Student: How does a helical binder grip a surface made largely of β-strands, where nonpolar side chains lie among hydroxyls and charges? The target here is holo-ACP synthase from Actinomycetes, and the binder is an 81-residue miniprotein.

Target: MAQTAPEPRIGVDLVAVARIERIVHDGGGLLGAVFSPEELAGGTGAEYLAGRFAGKEAVAKVLGTGFSRGVGPLEIEVLRGRLGSPRVRLTGAAAASAEAQGLGPIDLSISHTGGIAVCVAVAAAPAVASEE

Starting binder: NDDDGLSPEEKERHKVLRKALIKAVRAAMKDFRRDTEEILAEYAADGASKEELEEERKEIIKELRKLLKKLFKMLFKMLTQ

Predicted starting complex, target first:
């Protein structure tokens, strides 16, 4: 059985909690333009949402798209998992991009320090080189 | 043989994975540095002193190191199942 070494993809992002506080204060549809109702059901505090937004941006870096080419923040949901840890769900162009690249499940970890959310996201991608 | 108890084949797979991981981390570090400086620029505009900015940078790097360590464990598990 031949084995090809998978390639890791890593995205890192940082979000100031104050940035999210400004989005919350602007009100209206701005929060709903970034966070789905299911995401907001998990929590609406600025520190919590800063972590989720950092997660969306880190995942967009794993995809290699950023928020471009039809990939928007609503297509990258960062939800509460069964043990309370964050869980990624992709839809639309984001899901299509991950599938086209053959990405495995995307996982992430979120931490906070000094009013900043930090997130790292990873996925395994198929090797491009002939390392069989 | 060394103290880790791994076969030569396992050692080679781990070497290849580690090399690929370091490459991926290097690429991510460019984004990390940019994002860090953008946040610190916002703090400076809000009146943070140079000393406060330096302390915050140290804390951000410390948190990133913790997350990368955890993430290596997660990714290694994914890739070696």
């Amino acid at each position: 059985m031949a084995q090809t070494a998978p390639e890791p993809r890593i995205g890192v992002d940082l979000v100031a909690v104050a940035r999210i506080e400004r989005i919350v204060h602007d009100g209206g549809g701005l929060l709903g333009a970034v966070f789905s109702p299911e995401e907001l059901a998990g929590g609406t505090g600025a520190e919590y949402l800063a972590g989720r937004f950092a997660g969306k941006e880190a995942v967009a870096k794993v995809l290699g798209t950023g928020f471009s080419r039809g990939v928007g923040p609503l297509e990258i949901e960062v939800l509460r998992g069964r043990l309370g840890s964050p869980r990624v769900r992709l839809t639309g162009a984001a899901a299509a991009s991950a599938e086209a690249q053959g990405l495995g499940p995307i996982d992430l970890s979120i931490s906070h320090t000094g009013g900043i959310a930090v997130c790292v996201a990873v996925a395994a991608a198929p090797a491009v080189a002939s390392e069989e | 043989n060394d103290d880790d108890g791994l076969s030569p084949e396992e050692k080679e797979r781990h070497k290849v994975l580690r090399k690929a991981l370091i490459k991926a981390v290097r690429a991510a570090m460019k984004d990390f540095r940019r994002d860090t400086e953008e946040i610190l620029a916002e703090y400076a505009a809000d009146g943070a002193s140079k000393e406060e900015l330096e302390e915050e940078r140290k804390e951000i790097i410390k948190e990133l190191r913790k997350l990368l360590k955890k993430l290596f464990k997660m990714l290694f598990k994914m890739l070696t199942q």

Tutor: It has to balance covering nonpolar surface against stripping water from polar groups, and it brings two helices to the job. All structures and outcomes here are model predictions, with no experiment behind them. Each round is compared with the reference, the best design so far.

Student: What does Leu71→Ala do in the binder's second helix?

Tutor: It ranks higher and becomes the reference. Leucine rests against target Val120 and Val122, whereas alanine only grazes them. Binder Phe32 and Leu75 gain contacts while Tyr43 and Ile60 lose some, so trimming this side chain may let the helices settle differently.

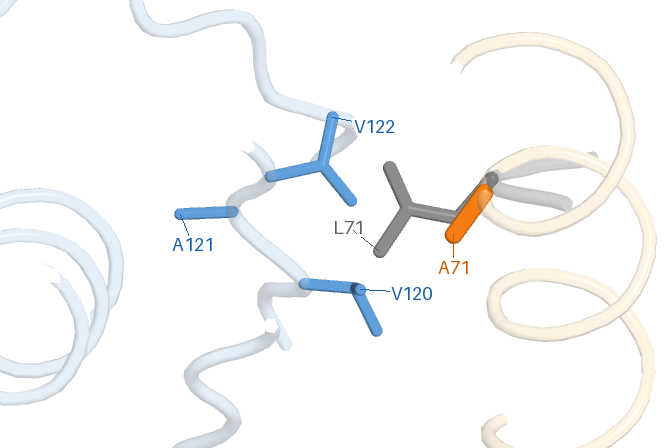
Leu71→Ala, with the old side chain gray, the new one orange, and target Val120, Ala121 and Val122 blue. Throughout, dashed lines are the polar contacts of just the one model drawn; the description keeps to bonds found in a majority of the models.

Student: And Phe32→Tyr/Ile60→Asn, one substitution in each helix?

Tutor: Predicted affinity is far lower. The binder adopts another pose, its ring leaving target Val12 and Val118 for Val15, Ala16 and Ile116 while keeping Leu14. Position 60 makes little contact either way. Both substitutions add polarity, but this round cannot apportion the loss.

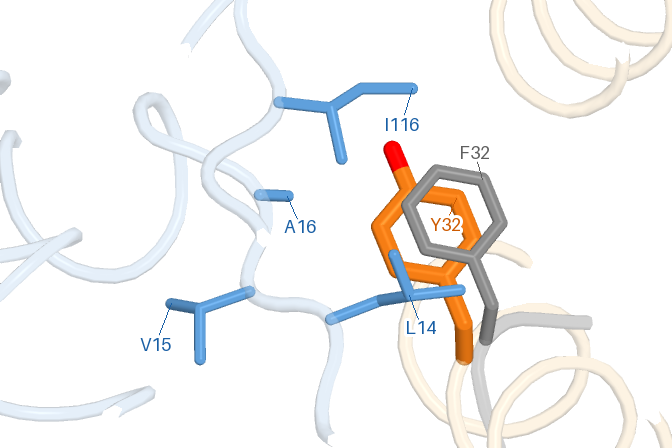
Phe32→Tyr near target Leu14, Val15, Ala16 and Ile116, with the old binder laid onto the new pose.

Student: What about Phe32→Tyr alone?

Tutor: That ranks lower. Tyrosine keeps target Leu14 and Val118 but loses Val12, as does binder Leu64. The added hydroxyl probably fits this nonpolar patch poorly.

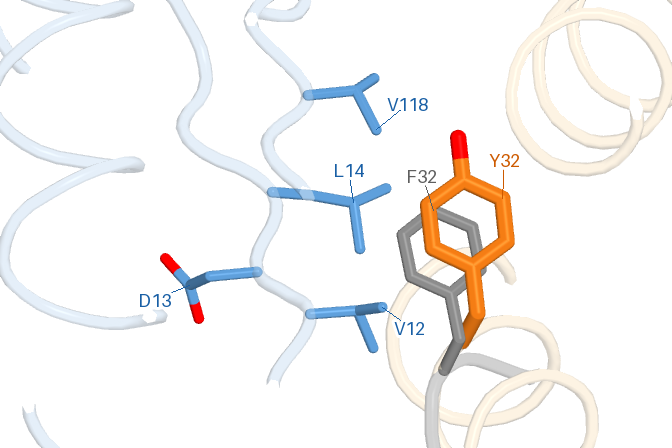
Phe32→Tyr beside target Val12, Leu14 and Val118.

Student: Suppose we return to the second helix with Ala71→Val?

Tutor: The ranking holds level, so alanine stays. Valine restores packing against target Val120 and Val122, but contacts elsewhere slip. The position seems to accept either smaller residue more readily than leucine.

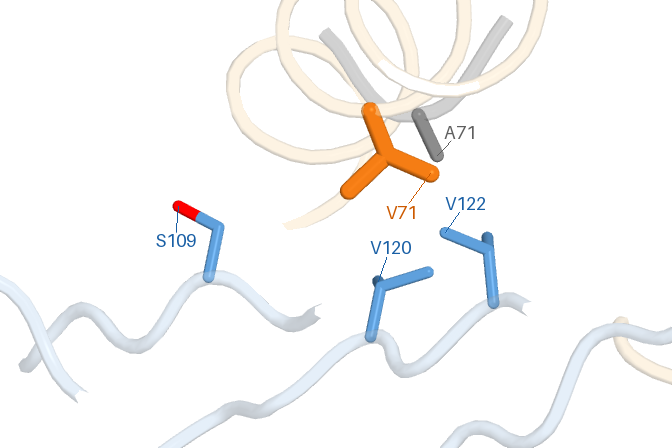
Ala71→Val beside target Val120 and Val122.

Student: How does Glu59→Asn fare in that helix?

Tutor: Predicted affinity is about the same. Both side chains merely brush target Thr113, so the charge appears to contribute little.

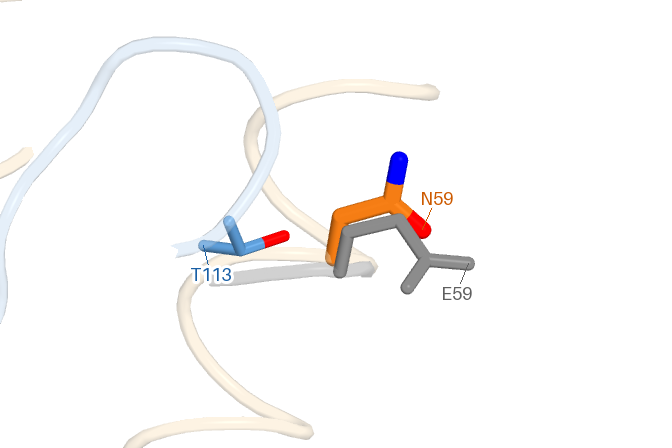
Glu59→Asn near target Thr113.

Student: And Ile39→Val/Met78→Leu?

Tutor: Together they make no clear difference. In the first helix, the shorter Val39 keeps target Leu14 but loses Ile116. In the second, Leu78 gives up methionine's faint contacts. New packing by binder Ile60 and Leu64 may compensate.

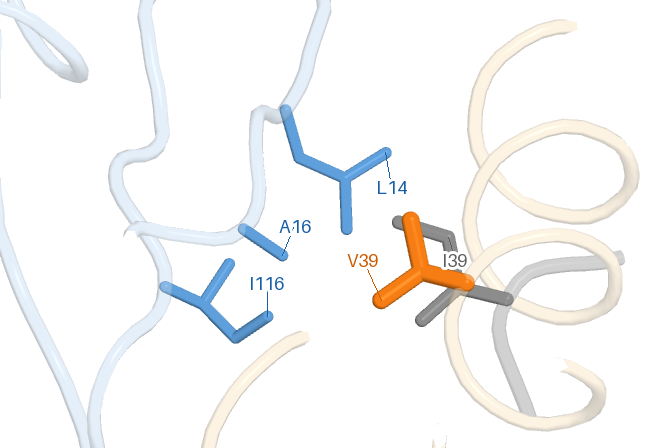
Ile39→Val beside target Leu14, Ala16 and Ile116.

Student: What happens with Leu67→Pro, midway along the second helix?

Tutor: The modelled interaction gets weaker. Leucine spans target Ser109, Ser111, Val118, Cys119 and Val120; proline meets Thr113 and Ile116 in a different pose. Lacking a backbone amide hydrogen, proline may disturb the helix as well as surrendering that packing.

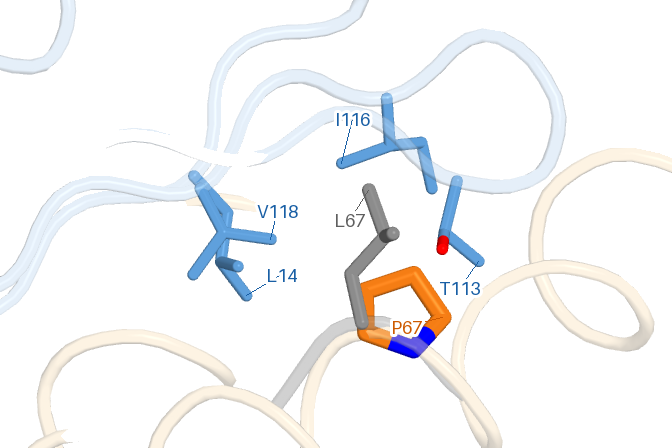
Leu67→Pro near target Thr113 and Ile116, with the old binder laid onto the new pose.

Student: And Leu67→Asn?

Tutor: It ranks alongside the reference, which keeps leucine. Asparagine loses target Val118 and Cys119 but still touches Val120, and it hydrogen-bonds to Ser109 and Ser111. Satisfying those hydroxyls plausibly offsets the lost packing.

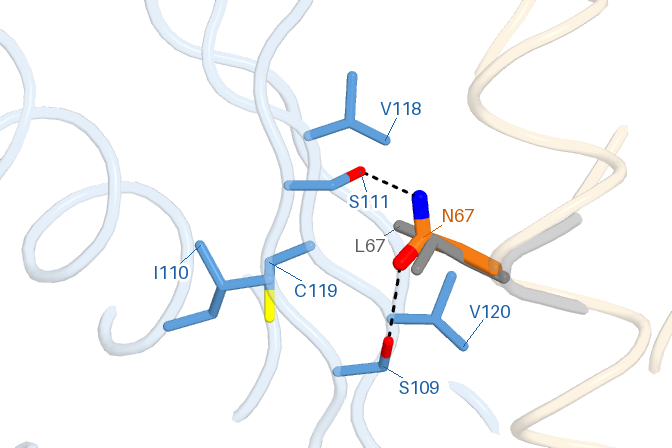
Leu67→Asn beside target Ser109, Ser111 and Val120.

Student: What does Met78→Tyr do near the binder's C-terminus?

Tutor: The prediction hardly moves. Methionine skims several target residues, while tyrosine settles against Ala124. Neighbouring binder Leu75 and Leu79 lose some packing, perhaps cancelling any benefit.

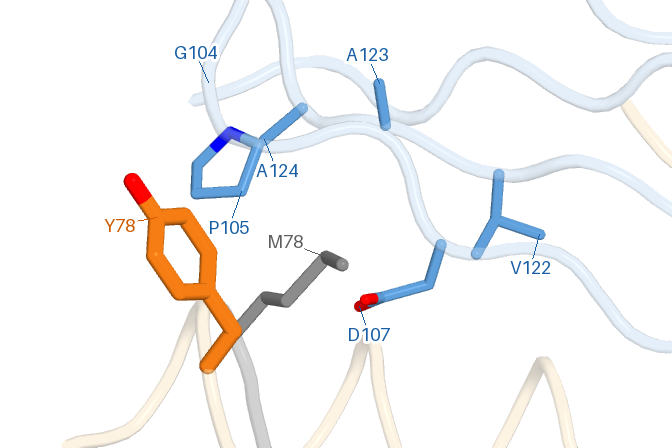
Met78→Tyr near target Pro105, Asp107, Val122 and Ala124.

Student: How about Leu67→Phe?

Tutor: It ranks far lower. The ring retains target Ser111, Val118 and Val120 but loses Ser109 and Cys119. The pose shifts, and binder Ala20, Leu21 and Ala28 lose contacts with target Pro8 or Ile10. A broad, rigid ring probably cannot fit where leucine does.

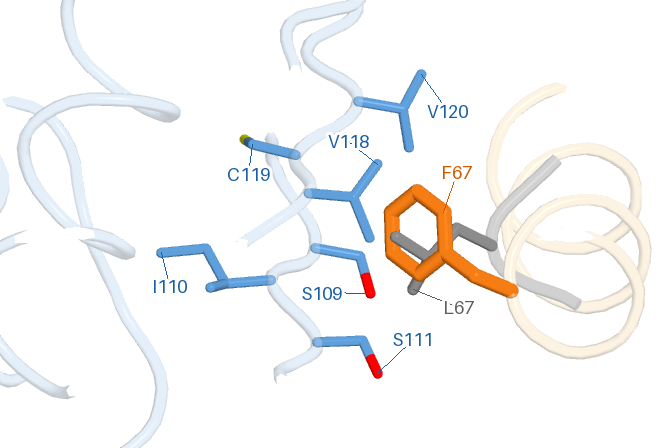
Leu67→Phe beside target Ser111, Val118 and Val120.

Student: In the first helix, what comes of Asp35→Val?

Tutor: Predicted affinity is essentially unchanged. Aspartate forms a salt bridge with target Lys61 but also lies near the negative Asp13. Valine drops both attraction and repulsion and touches target Leu14, apparently an even trade.

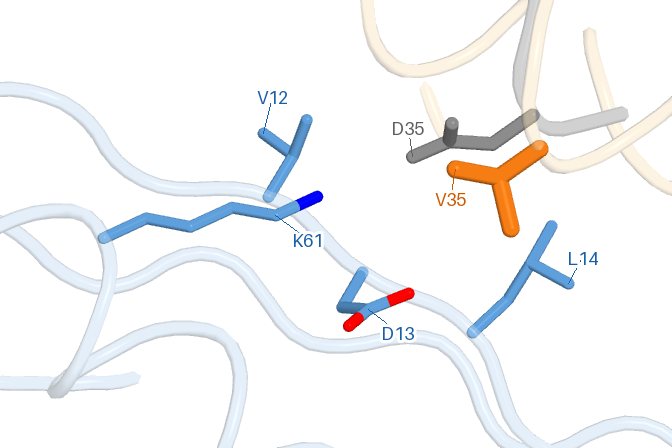
Asp35→Val near target Asp13, Leu14 and Lys61.

Student: And Ala28→Leu/Phe32→Gly in the same helix?

Tutor: The pair is expected to hurt. Leu28 covers target Ile10 and Val12, as alanine already does, while Gly32 loses nearly all the ring's packing. Glycine can also loosen a helix, making it the likelier cause, though neither substitution appears alone.

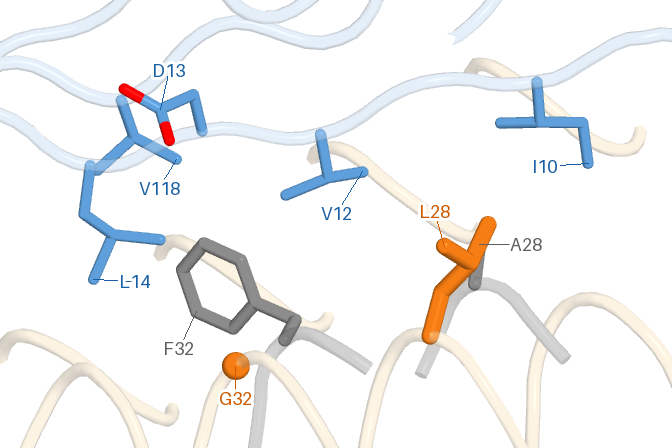
Ala28→Leu/Phe32→Gly beside target Ile10, Val12, Leu14 and Val118.

Student: What about Leu68→Trp in the second helix?

Tutor: It comes out roughly even. Leucine touches target Val120, while tryptophan reaches Ile10 instead. Finding another nonpolar partner may be why its bulk is tolerated.

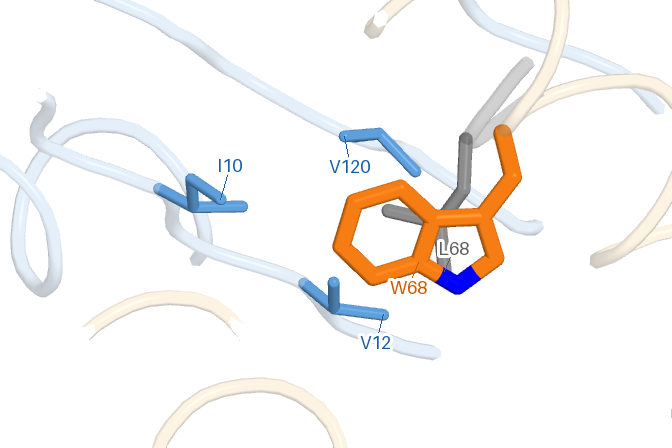
Leu68→Trp near target Ile10, Val12 and Val120.

Student: And Leu67→Tyr/Leu75→Met, two turns apart?

Tutor: Predicted affinity is lower. Tyr67 hydrogen-bonds to the backbone of target Ser109 but loses Cys119, and Met75 leaves target Pro8, Ile10 and Ala123. The pose shifts, with first-helix losses like those seen with Phe67.

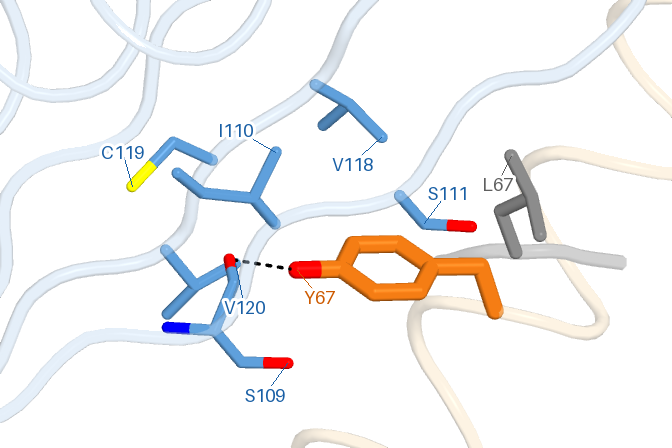
Leu67→Tyr near target Ser109, Ser111, Val118 and Val120, with the old binder laid onto the new pose.

Student: What does Leu75→Met do by itself?

Tutor: It leaves the ranking about where it is. Methionine, also nonpolar, loses target Ile10 but keeps Pro8, Val122 and Ala123. That points to Tyr67 as the main liability in the previous pair.

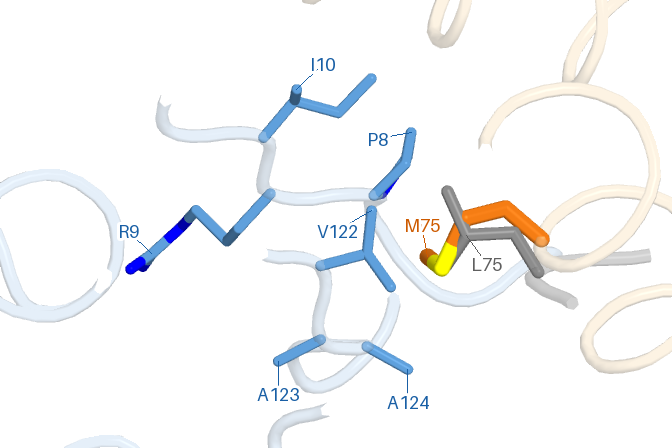
Leu75→Met beside target Pro8, Ile10, Val122 and Ala123.

Student: And Leu79→His, at the end of that helix?

Tutor: The modelled interaction is about as strong as before. Leucine touches target loop residues Pro6, Pro8 and Ala124; histidine keeps only Pro6. A hydrogen bond from binder Tyr43 to the backbone of target Gly114 may make up the difference.

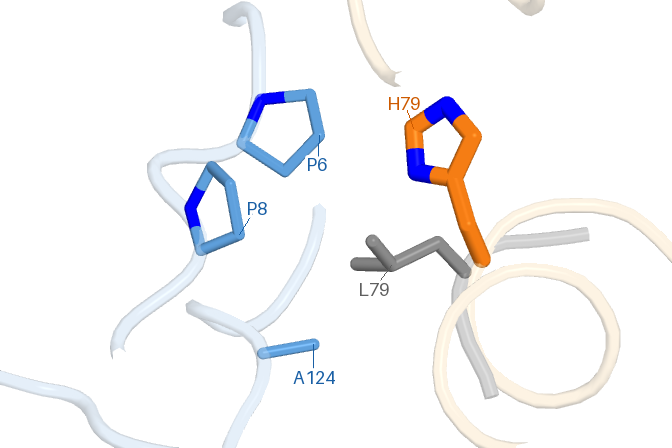
Leu79→His near target Pro6, Pro8 and Ala124.

Student: How does Lys70→Gly compare, also in the second helix?

Tutor: It is effectively a tie. Lysine only skims target Ser109, and glycine has no lasting contact, so there seems little to lose. The reference still carries just Leu71→Ala.

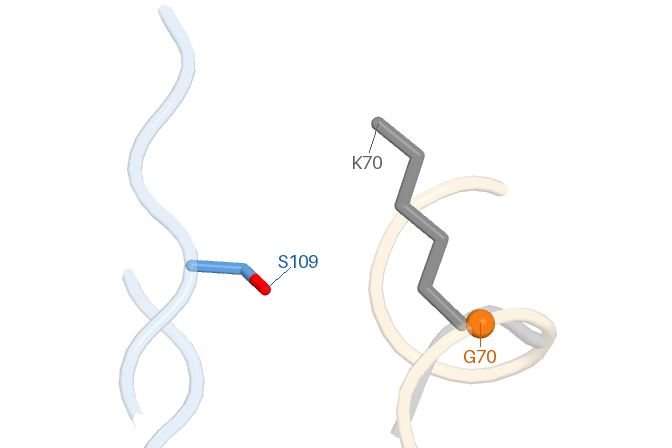
Lys70→Gly near target Ser109.

Student: What about Phe32→Val/Asp35→Leu in the first helix?

Tutor: The modelled interaction gets stronger, and both substitutions enter the reference. Val32 keeps only target Val12, while Leu35 exchanges aspartate's charge interactions for packing against Val12 and Leu14. Binder Leu64 moves from target Val12 to Leu14 and Val118, which the ring had covered. These aliphatic side chains may share the patch more comfortably, but neither substitution can be credited separately.

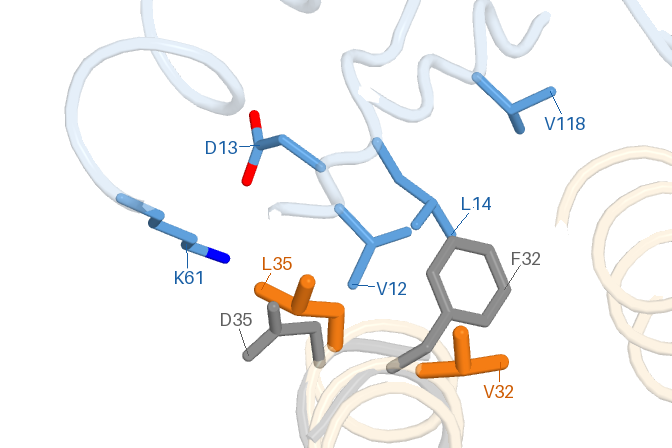
Phe32→Val/Asp35→Leu beside target Val12, Asp13, Leu14, Lys61 and Val118.

Student: And Leu79→Tyr on that background?

Tutor: Predicted affinity is higher, making this the reference. Tyrosine keeps target Pro6 and Ala124, adds Pro8, and hydrogen-bonds to the backbones of Glu7 and Ala125. It plausibly ties the two loop segments together, with a reach that histidine lacks in the earlier background.

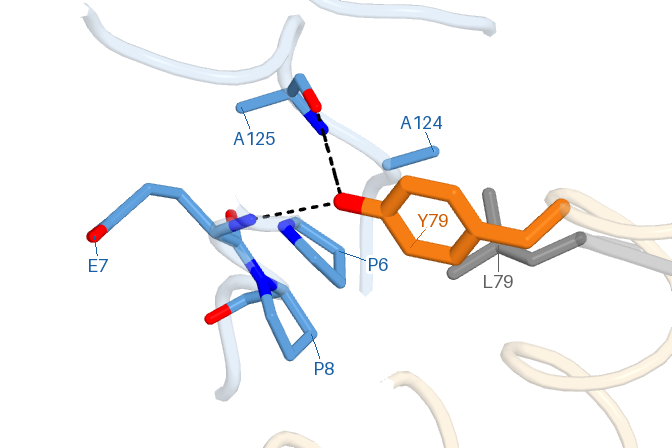
Leu79→Tyr among target Pro6, Glu7, Pro8, Ala124 and Ala125.

Student: Which design ranks highest overall?

Tutor: The one carrying Phe32→Val/Asp35→Leu/Leu71→Ala/Leu79→Tyr. It ranks far above the start, and its interface is predicted with confidence.

Its sequence: NDDDGLSPEEKERHKVLRKALIKAVRAAMKDVRRLTEEILAEYAADGASKEELEEERKEIIKELRKLLKKAFKMLFKMYTQ

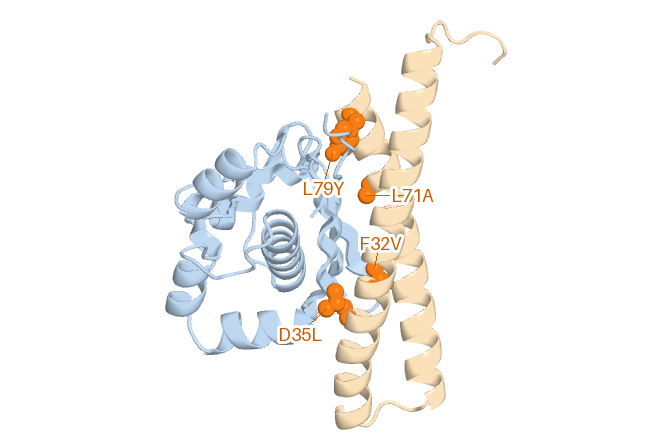
The final complex, with the target pale blue, the binder pale orange and side chains that differ from the start as orange spheres.

Student: So what does this target want from a binder?

Tutor: The predictions favor aliphatic side chains of modest size across the strands. Binder Ala24 and Ala28 cover target Ile10, while binder Val32, Leu35, Ile39 and Leu64 share the patch formed by target Val12, Leu14, Ile116 and Val118. Binder Leu67 and Leu75 extend the packing toward target Val120 and Val122, with alanine or valine preferred to leucine at binder position 71.

Polar groups fit where they find partners: binder Glu63 at target Ser111, binder Tyr79 at the loop backbones, and asparagine as a tolerated alternative at position 67. The predictions argue against proline or aromatic rings at binder position 67, and against tyrosine, and probably glycine, at position 32.